Recognition of ribosomal protein S9 by a helical minibinder

The target was 30S ribosomal protein S9 from the Parcubacteria group, a component of the small ribosomal subunit.

Target sequence: MPRAKAKTPKKKKVEEKKEPLAPARYIEAVGRRKTAVARVRLYPGSAGVSVNERTIETYFPWLTLQETALAPLKRAAQDAKYKITAKISGGGIRAQAEALRLGISRALVKERAELRPVLKKLDFLK

Starting binder: QDIVKYANKLADEIMDRAKAGEKVSDEEYDEAIRLLRETIKNDPKNAFVSRVFLDLVLEFREKYQ

Computed backbone of the complex, before any changes:
């Protein structure tokens, strides 16, 4: 049973050495608080924060919740720009802001391991 | 470079001890602060993390006396 001569297209051989034209790289992490879960993507070099496809100001209309969620960027990562996209579910609104804070903090540690002691001292990794 | 990592590690250890209720001497705080300030002076354009550690060490010294 010789495989049909064109059964395996040579597409596989043509693309082996090339890499896709991928969009911006991101670091993914998850933060949890009570029943709230925040799946965070951190994009170095870009700016902006969206939560569940809305601006953070729309999703968290209270300034204190916005400040809670973004504190890791303001306290430990102001030397660089980061875009954040997050999908959040579960829990109450404050728990969601805290879950987002943890998710951002974990993503920052993945990107910049030297920030772990700082974020721990600030209690942003709880 | 290596001094930056050393200074940050020393600061981290001192702050862990202070938070755990251990005594941290003035000499230990002074040494960590001196090293952090030296790292900032040696490379001010790349000293953001060192500045964050310095701010934290000073905050811990005030808080945990």
């Amino acid at each position: 049973m010789p495989r049909a001569k064109a059964k395996t297209p040579k597409k596989k051989k043509v693309e082996e050495k090339k890499e896709p034209l991928a969009p911006a790289r991101y670091i993914e992490a998850v933060g949890r608080r009570k029943t709230a879960v925040a799946r965070v993507r951190l994009y170095p070099g870009s700016a902006g924060v969206s939560v569940n496809e809305r601006t953070i100001e729309t999703y968290f209309p209270w300034l204190t919740l916005q400040e809670t969620a973004l504190a890791p960027l303001k306290r430990a990562a102001q030397d660089a720009k980061y875009k954040i996209t997050a999908k959040i579910s579960g829990g109450g609104i404050r728990a969601q802001a805290e879950a987002l804070r943890l998710g951002i903090s974990r993503a920052l540690v993945k990107e910049r391991a030297e920030l772990r002691p700082v974020l721990k001292k600030l209690d942003f990794l709880k | 470079q290596d001094i930056v990592k050393y200074a940050n590690k020393l600061a981290d250890e001192i702050m862990d001890r202070a938070k755990a209720g251990e005594k941290v001497s003035d000499e230990e705080y002074d040494e960590a602060i001196r090293l952090l300030r030296e790292t900032i002076k040696n490379d001010p354009k790349n000293a953001f993390v060192s500045r964050v550690f310095l701010d934290l060490v000073l905050e811990f010294r005030e808080k945990y006396q």

The starting design met the target with its first and third helices. On the first, Asp12 and Asp16 formed salt bridges with target Lys121, Met15 lay against that lysine, and Lys19 paired with target Asp123. On the third, Phe48 covered target residues Ala76 to Asp79, while Val49, Val52, Phe53, Leu56 and Phe60 lined the target's helical stretch from Glu114 to Leu122.

None of these binders was made or assayed, so all structures and effects on binding are computed predictions. Each round applied two edits to the best design so far and was judged against it.

1. Asp12Gln with Val52Ile was predicted to be damaging, and the complex could not be placed with confidence. Glutamine removed a charge that had paired with target Lys121, while isoleucine added bulk where valine had met target Val118. Either could have been responsible.

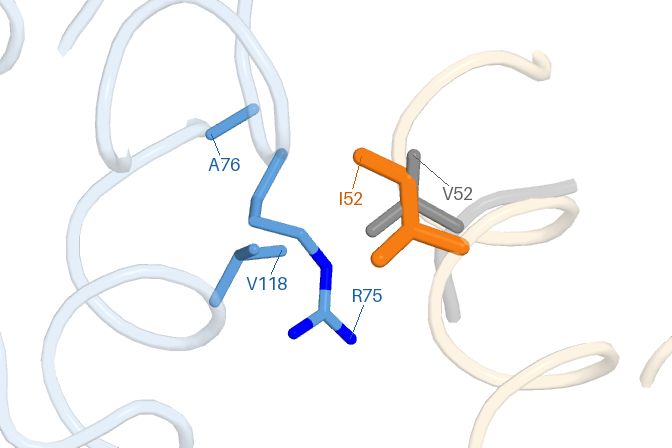
Val52Ile beside target Arg75, Ala76 and Val118, with the old side chain gray, the new one orange and target residues blue. The close-ups each come from a single predicted structure, whose polar contacts are dashed; the discussion ignores those that don't recur across predictions.

2. Met15Lys and Glu59Asn were predicted to be severely damaging, leaving no reliable pose. Methionine had rested against target Lys121, so a lysine there may have been repelled. Glu59, on the third helix, had only grazed target Arg75.

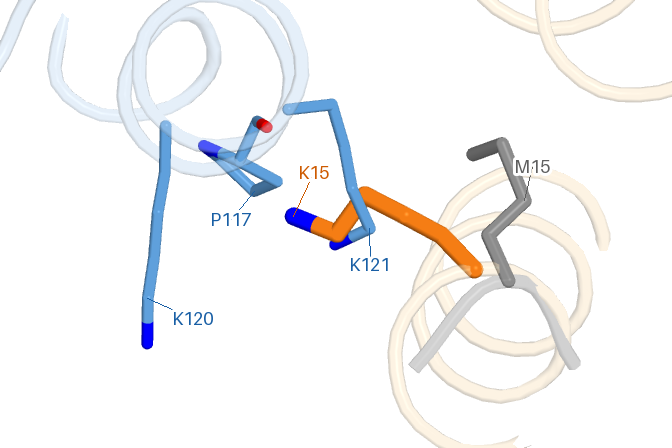
Met15Lys near target Pro117, Lys120 and Lys121, with the variant laid onto the earlier pose.

3. The prediction for Asp12Pro with Val49Ser was also strongly damaging, and the binding mode became uncertain. Proline could not pair with target Lys121 and tends to disrupt helices. Serine offered less nonpolar surface than the valine that had lain against target Glu114.

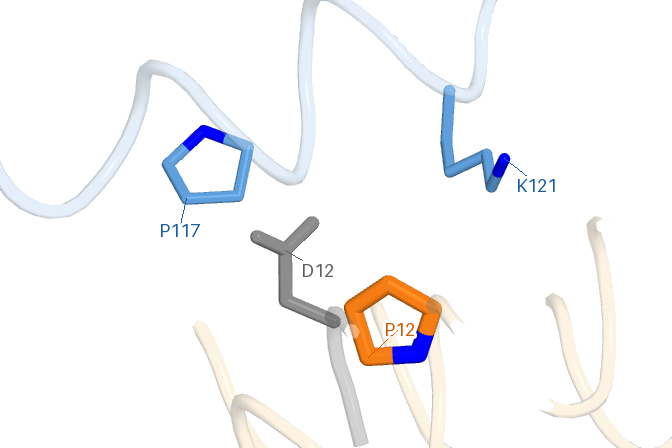
Asp12Pro beside target Pro117 and Lys121.

4. Asp12Val and Asp16Ala were predicted to be highly damaging. No dependable pose remained, plausibly because both carboxylates that had held target Lys121 were gone.

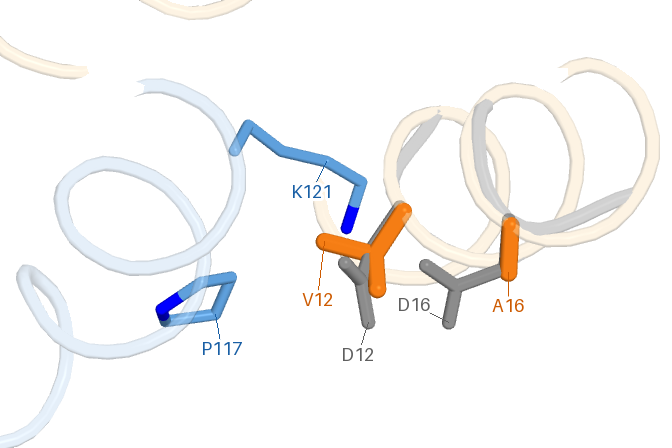
Asp12Val and Asp16Ala near target Pro117 and Lys121, with the variant laid onto the earlier pose.

5. Val49Glu with Phe60Gln was predicted to be very damaging, with no settled placement. The first edit put an acid where valine had touched target Glu114, inviting repulsion. The second removed the ring that had lain against target Lys121.

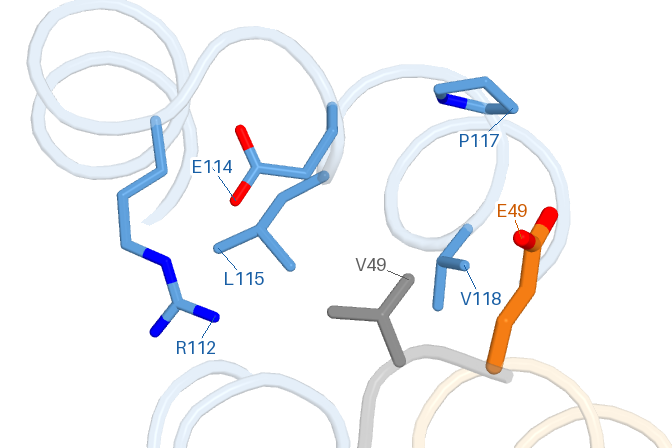
Val49Glu among target Arg112, Glu114, Leu115, Pro117 and Val118.

6. Lys19Leu and Val49Ala were likewise predicted to be severely damaging, and the pose was uncertain. Leucine could not keep the first helix's salt bridge to target Asp123, and alanine had less reach than valine toward target Glu114.

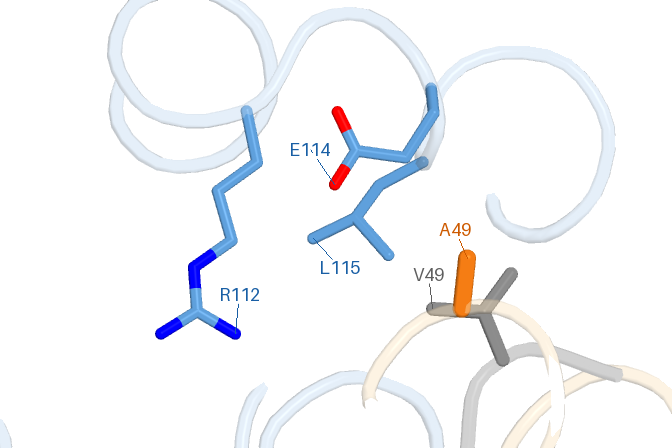
Val49Ala near target Arg112, Glu114 and Leu115.

7. For Phe53Glu with Leu56Ile, the predicted effect was strongly damaging, again without a trustworthy pose. The original residues had covered target Pro117, Val118 and Leu122. A carboxylate is costly to bury on such a nonpolar patch, and isoleucine, branching nearer the backbone, may have fitted differently from leucine.

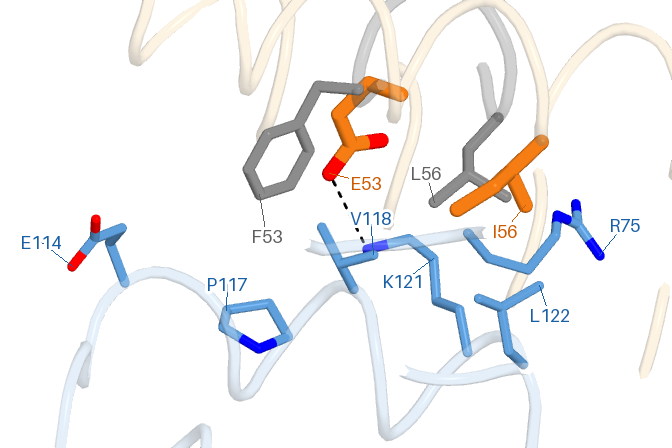
Phe53Glu and Leu56Ile with target residues including Pro117, Val118 and Leu122.

8. Ser50Ala with Asp55Asn was predicted to be highly advantageous, and both edits were carried forward. Neither third-helix position held a steady target contact before or after. Nearby, however, binder Phe48 gained contacts with target Ala80 and Arg112, and Val52 with target Ala76. The effect seemed indirect: alanine favors helices, and losing a negative charge may have eased the approach to target Asp79.

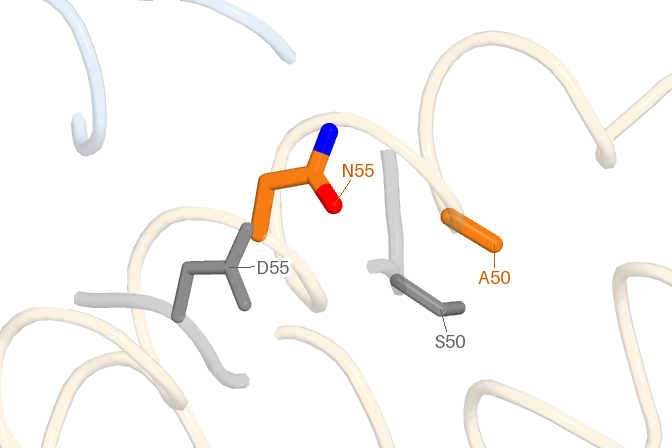
Ser50Ala and Asp55Asn, with no target residue close enough to be drawn.

9. Lys5Ser and Phe48Ser were predicted to be damaging. Position 5, on the first helix, had no lasting target contact in either form. Ser48 made a hydrogen bond to target Arg112 but gave up the ring's packing on Ala76, Ala77 and Ala80, and binder Val52 lost touch with target Leu115. The new bond may not have repaid the lost packing.

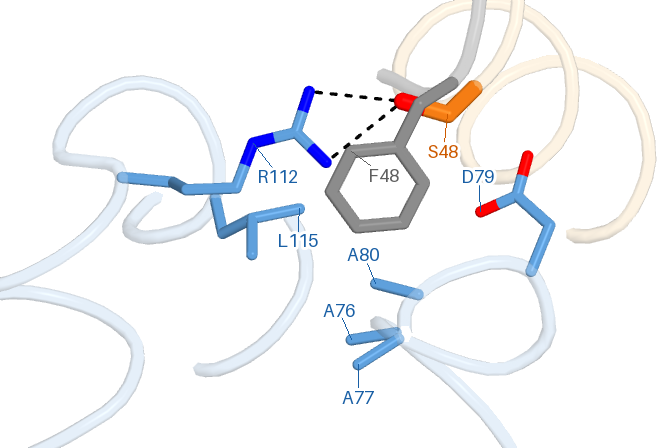
Phe48Ser with target residues including Ala76, Ala77, Ala80 and Arg112.

10. Phe48Tyr with Phe53Leu was predicted to be severely damaging. Tyrosine hydrogen-bonded to the backbone of target Ala77 and Gln78 but left Ala80 and Arg112. Leu53 kept target Val118 and lost Pro117, while binder Val52 parted from target Ala76 and Leu115. Binder Asp16 gained a salt bridge to target Lys120, but Lys19 approached the like-charged target Lys126. The binder seemed to have shifted at the expense of nonpolar contact.

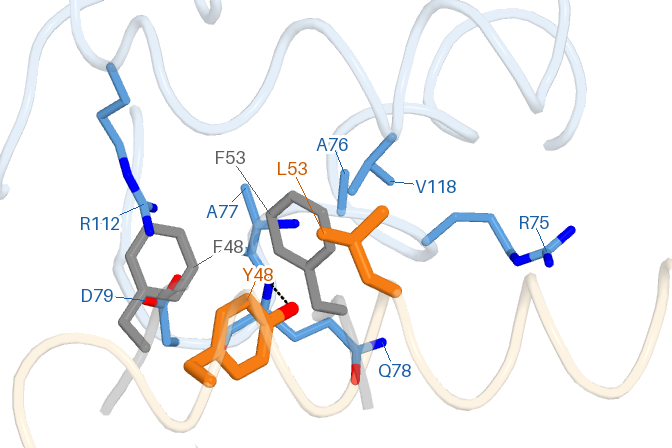
Phe48Tyr and Phe53Leu with target residues including Ala77, Gln78, Arg112 and Val118.

11. Paired with Val49Gln, Phe48Tyr was predicted to be damaging. Tyrosine bonded to the target backbone from Ala76 to Gln78, and glutamine to that of Glu114. Yet binder Val52 again lost target Ala76 and Leu115, and Phe53 lost target Pro117. Both tyrosine variants thus traded packing for hydrogen bonds, apparently a poor exchange here.

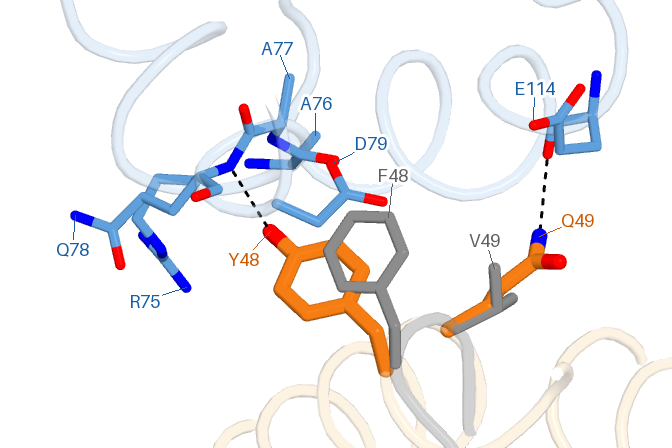
Phe48Tyr and Val49Gln near target Ala76, Ala77, Gln78 and Glu114, with the old binder laid onto the new pose.

12. Leu56Gln and Phe60Tyr were predicted to be highly damaging, and no convincing pose emerged. Leucine had touched target Val118, Lys121 and Leu122, and phenylalanine had flanked Lys121. Both edits added polar groups where exclusion of water probably mattered.

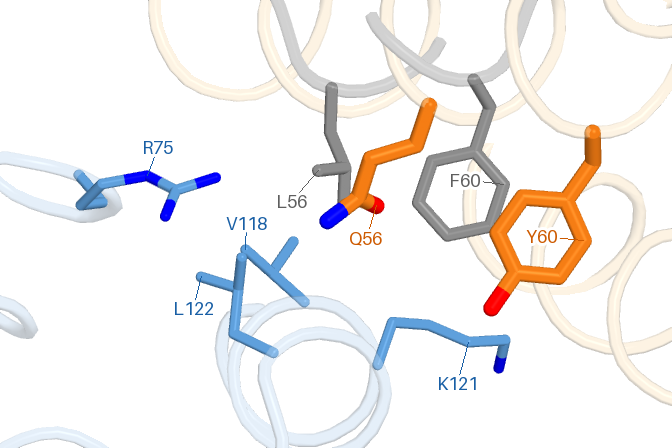
Leu56Gln and Phe60Tyr near target Arg75, Val118, Lys121 and Leu122.

13. The predicted effect of Asp12Tyr with Phe48Trp was severely damaging, with the placement left in doubt. Asp12 had touched target Pro117 and held Lys121 through a salt bridge and a backbone hydrogen bond. Tyrosine lacked the charge, and tryptophan may have been too large for the site between target Ala76 and Arg112.

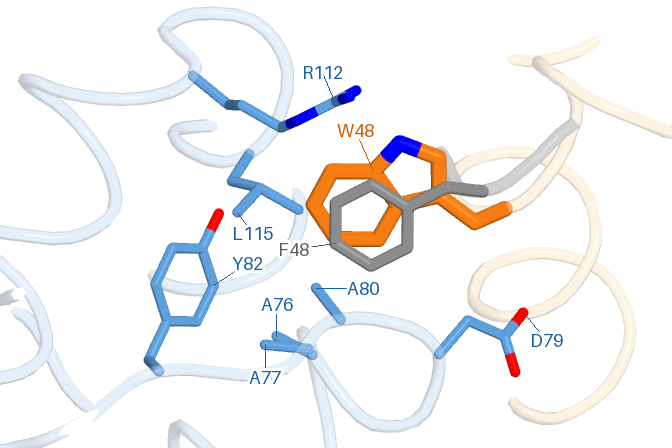
Phe48Trp with target residues including Ala76, Ala77, Ala80 and Arg112.

14. Asn8Phe with Phe48Ser was predicted to be advantageous and became the best design so far. On the first helix, where asparagine had made no steady contact, Phe8 lay against target Glu114. Ser48 exchanged the ring's broad packing for a contact with target Asp79. Since Phe48Ser had fared poorly with a different partner in round 9, Phe8 was the likelier source of the gain, though it was never tried alone.

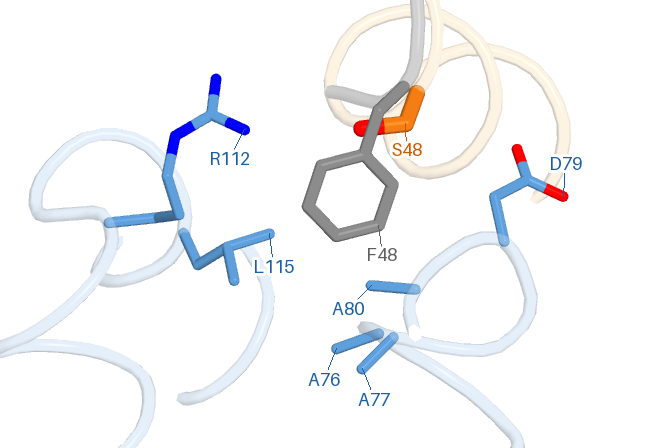
Phe48Ser with target residues including Ala76, Asp79, Ala80 and Arg112.

15. Asp12Tyr and Met15Trp were predicted to be strongly damaging, with no reliable pose. Two large rings replaced the salt bridge and the flexible methionine at target Lys121, probably crowding the lysine as well as removing a countercharge.

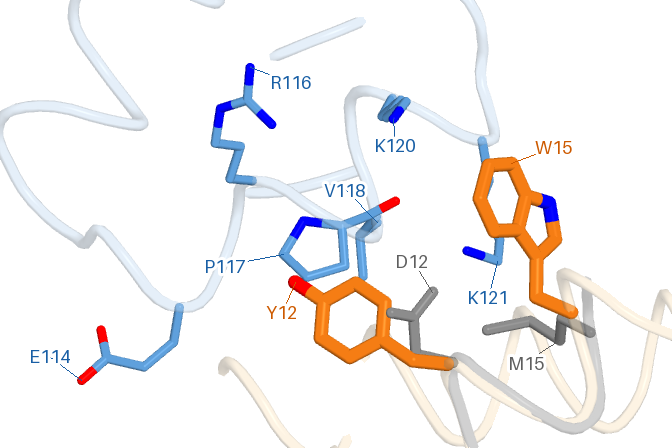
Asp12Tyr and Met15Trp near target Pro117, Lys120 and Lys121, with the variant laid onto the earlier pose.

16. Asp12Ser with Arg51Tyr was predicted to be very damaging. Serine only brushed target Lys121, and tyrosine, on the third helix, lost arginine's salt bridge to target Asp79. Binder Phe8, Val49 and Val52 also lost contact with target Glu114, Leu115 and Ala76, respectively. A salt bridge from Lys19 to target Asp123 and a hydrogen bond from Ser48 to target Asp79 apparently did not compensate.

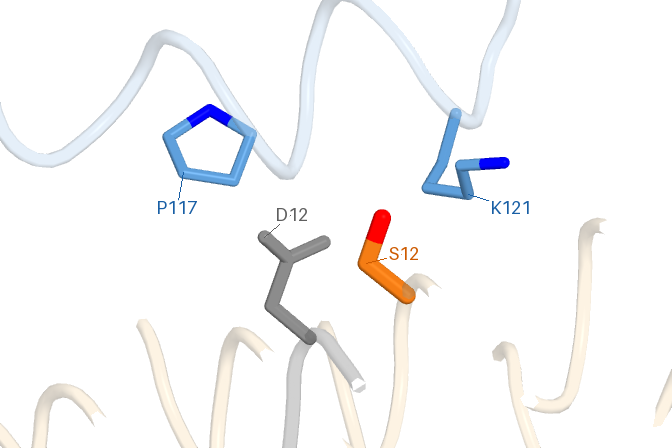
Asp12Ser beside target Pro117 and Lys121.

17. For Arg51Lys with Glu59Arg, the prediction was severely damaging. Salt bridges to target Asp79 and Arg75 both vanished, and neither new residue found a steady partner. Binder Val52 also left target Ala76, and Phe60 left target Lys121. Lysine kept the charge but lacked arginine's reach and forked tip, while Arg59 may have been repelled by target Arg75.

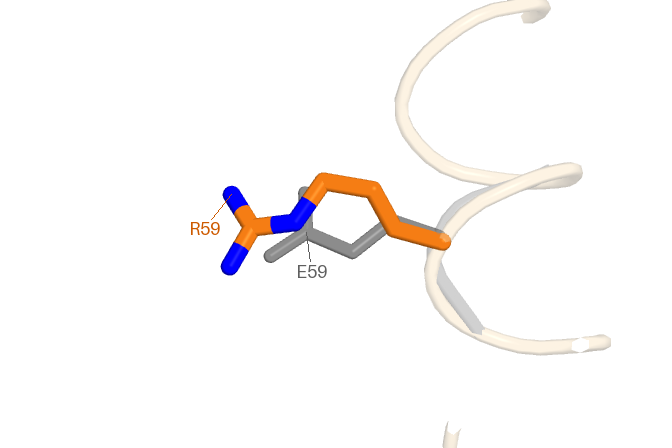
Glu59Arg, with the old binder laid onto the new pose and no target residue close enough to be drawn.

18. Lys45Ser with Val52Ala was predicted to be advantageous, and both edits were kept. Lys45, on the third helix, had scarcely reached target Arg112, whereas Ser45 made a backbone hydrogen bond with it. Ala52 retained target Ala76 but gave up Val118. Binder Asn46 and Asn55 gained hydrogen bonds to target Arg112 and Gln78, respectively. Less bulk and one fewer positive charge near the arginine may have let the helix settle closer.

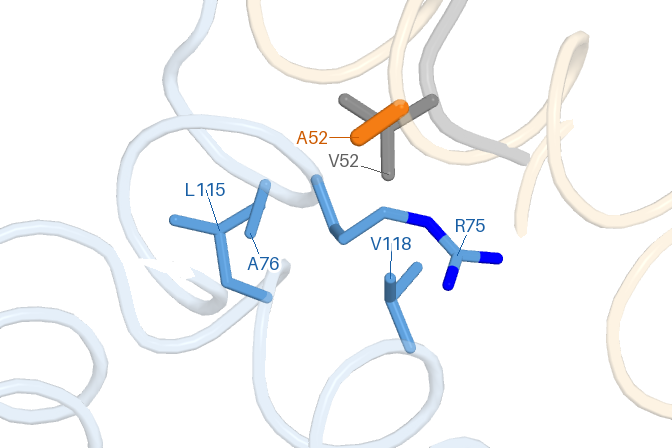
Val52Ala near target Arg75, Ala76, Leu115 and Val118.

The design from round 18 was the best overall, carrying Asn8Phe, Lys45Ser, Phe48Ser, Ser50Ala, Val52Ala and Asp55Asn. Its interface was modelled with confidence, and it was predicted to be far better than the start.

Final binder: QDIVKYAFKLADEIMDRAKAGEKVSDEEYDEAIRLLRETIKNDPSNASVARAFLNLVLEFREKYQ

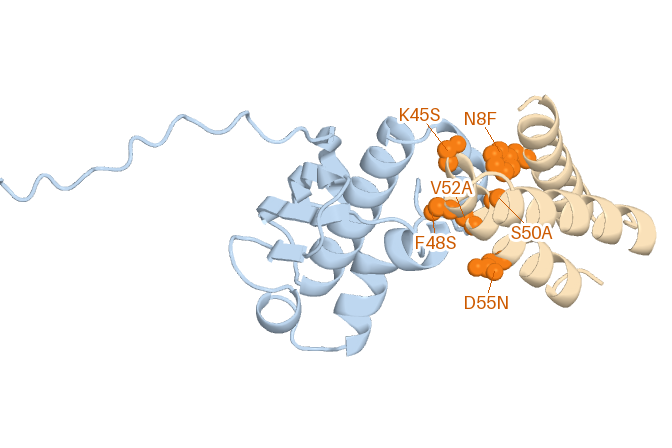
The final complex, with the target pale blue, the binder pale orange and side chains that differ from the start as orange spheres.

Because edits came in pairs, the preferences at single positions remained inferences. The predictions favored enclosing target Lys121 with acids at binder positions 12 and 16 and nonpolar side chains at 15 and 60; every variant that replaced Asp12 fared worse. They favored hydrophobic Val49, Phe53 and Leu56 over the target's Leu115 to Leu122 stretch, with Phe8 against target Glu114. Along the neighboring edge, they favored Arg51 opposite target Asp79, Glu59 opposite target Arg75, small residues at 45 and 52, and neutral hydrogen-bonding groups at 46 and 55 for target Arg112 and Gln78. Helix-friendly Ala50 accompanied the largest gain, and serine was tolerated at 48 alongside Phe8. The changes to avoid, on these predictions, were polar groups on the hydrophobic patch, like charges facing each other, rings larger than phenylalanine at 48, and hydrogen bonds gained at the cost of the central packing.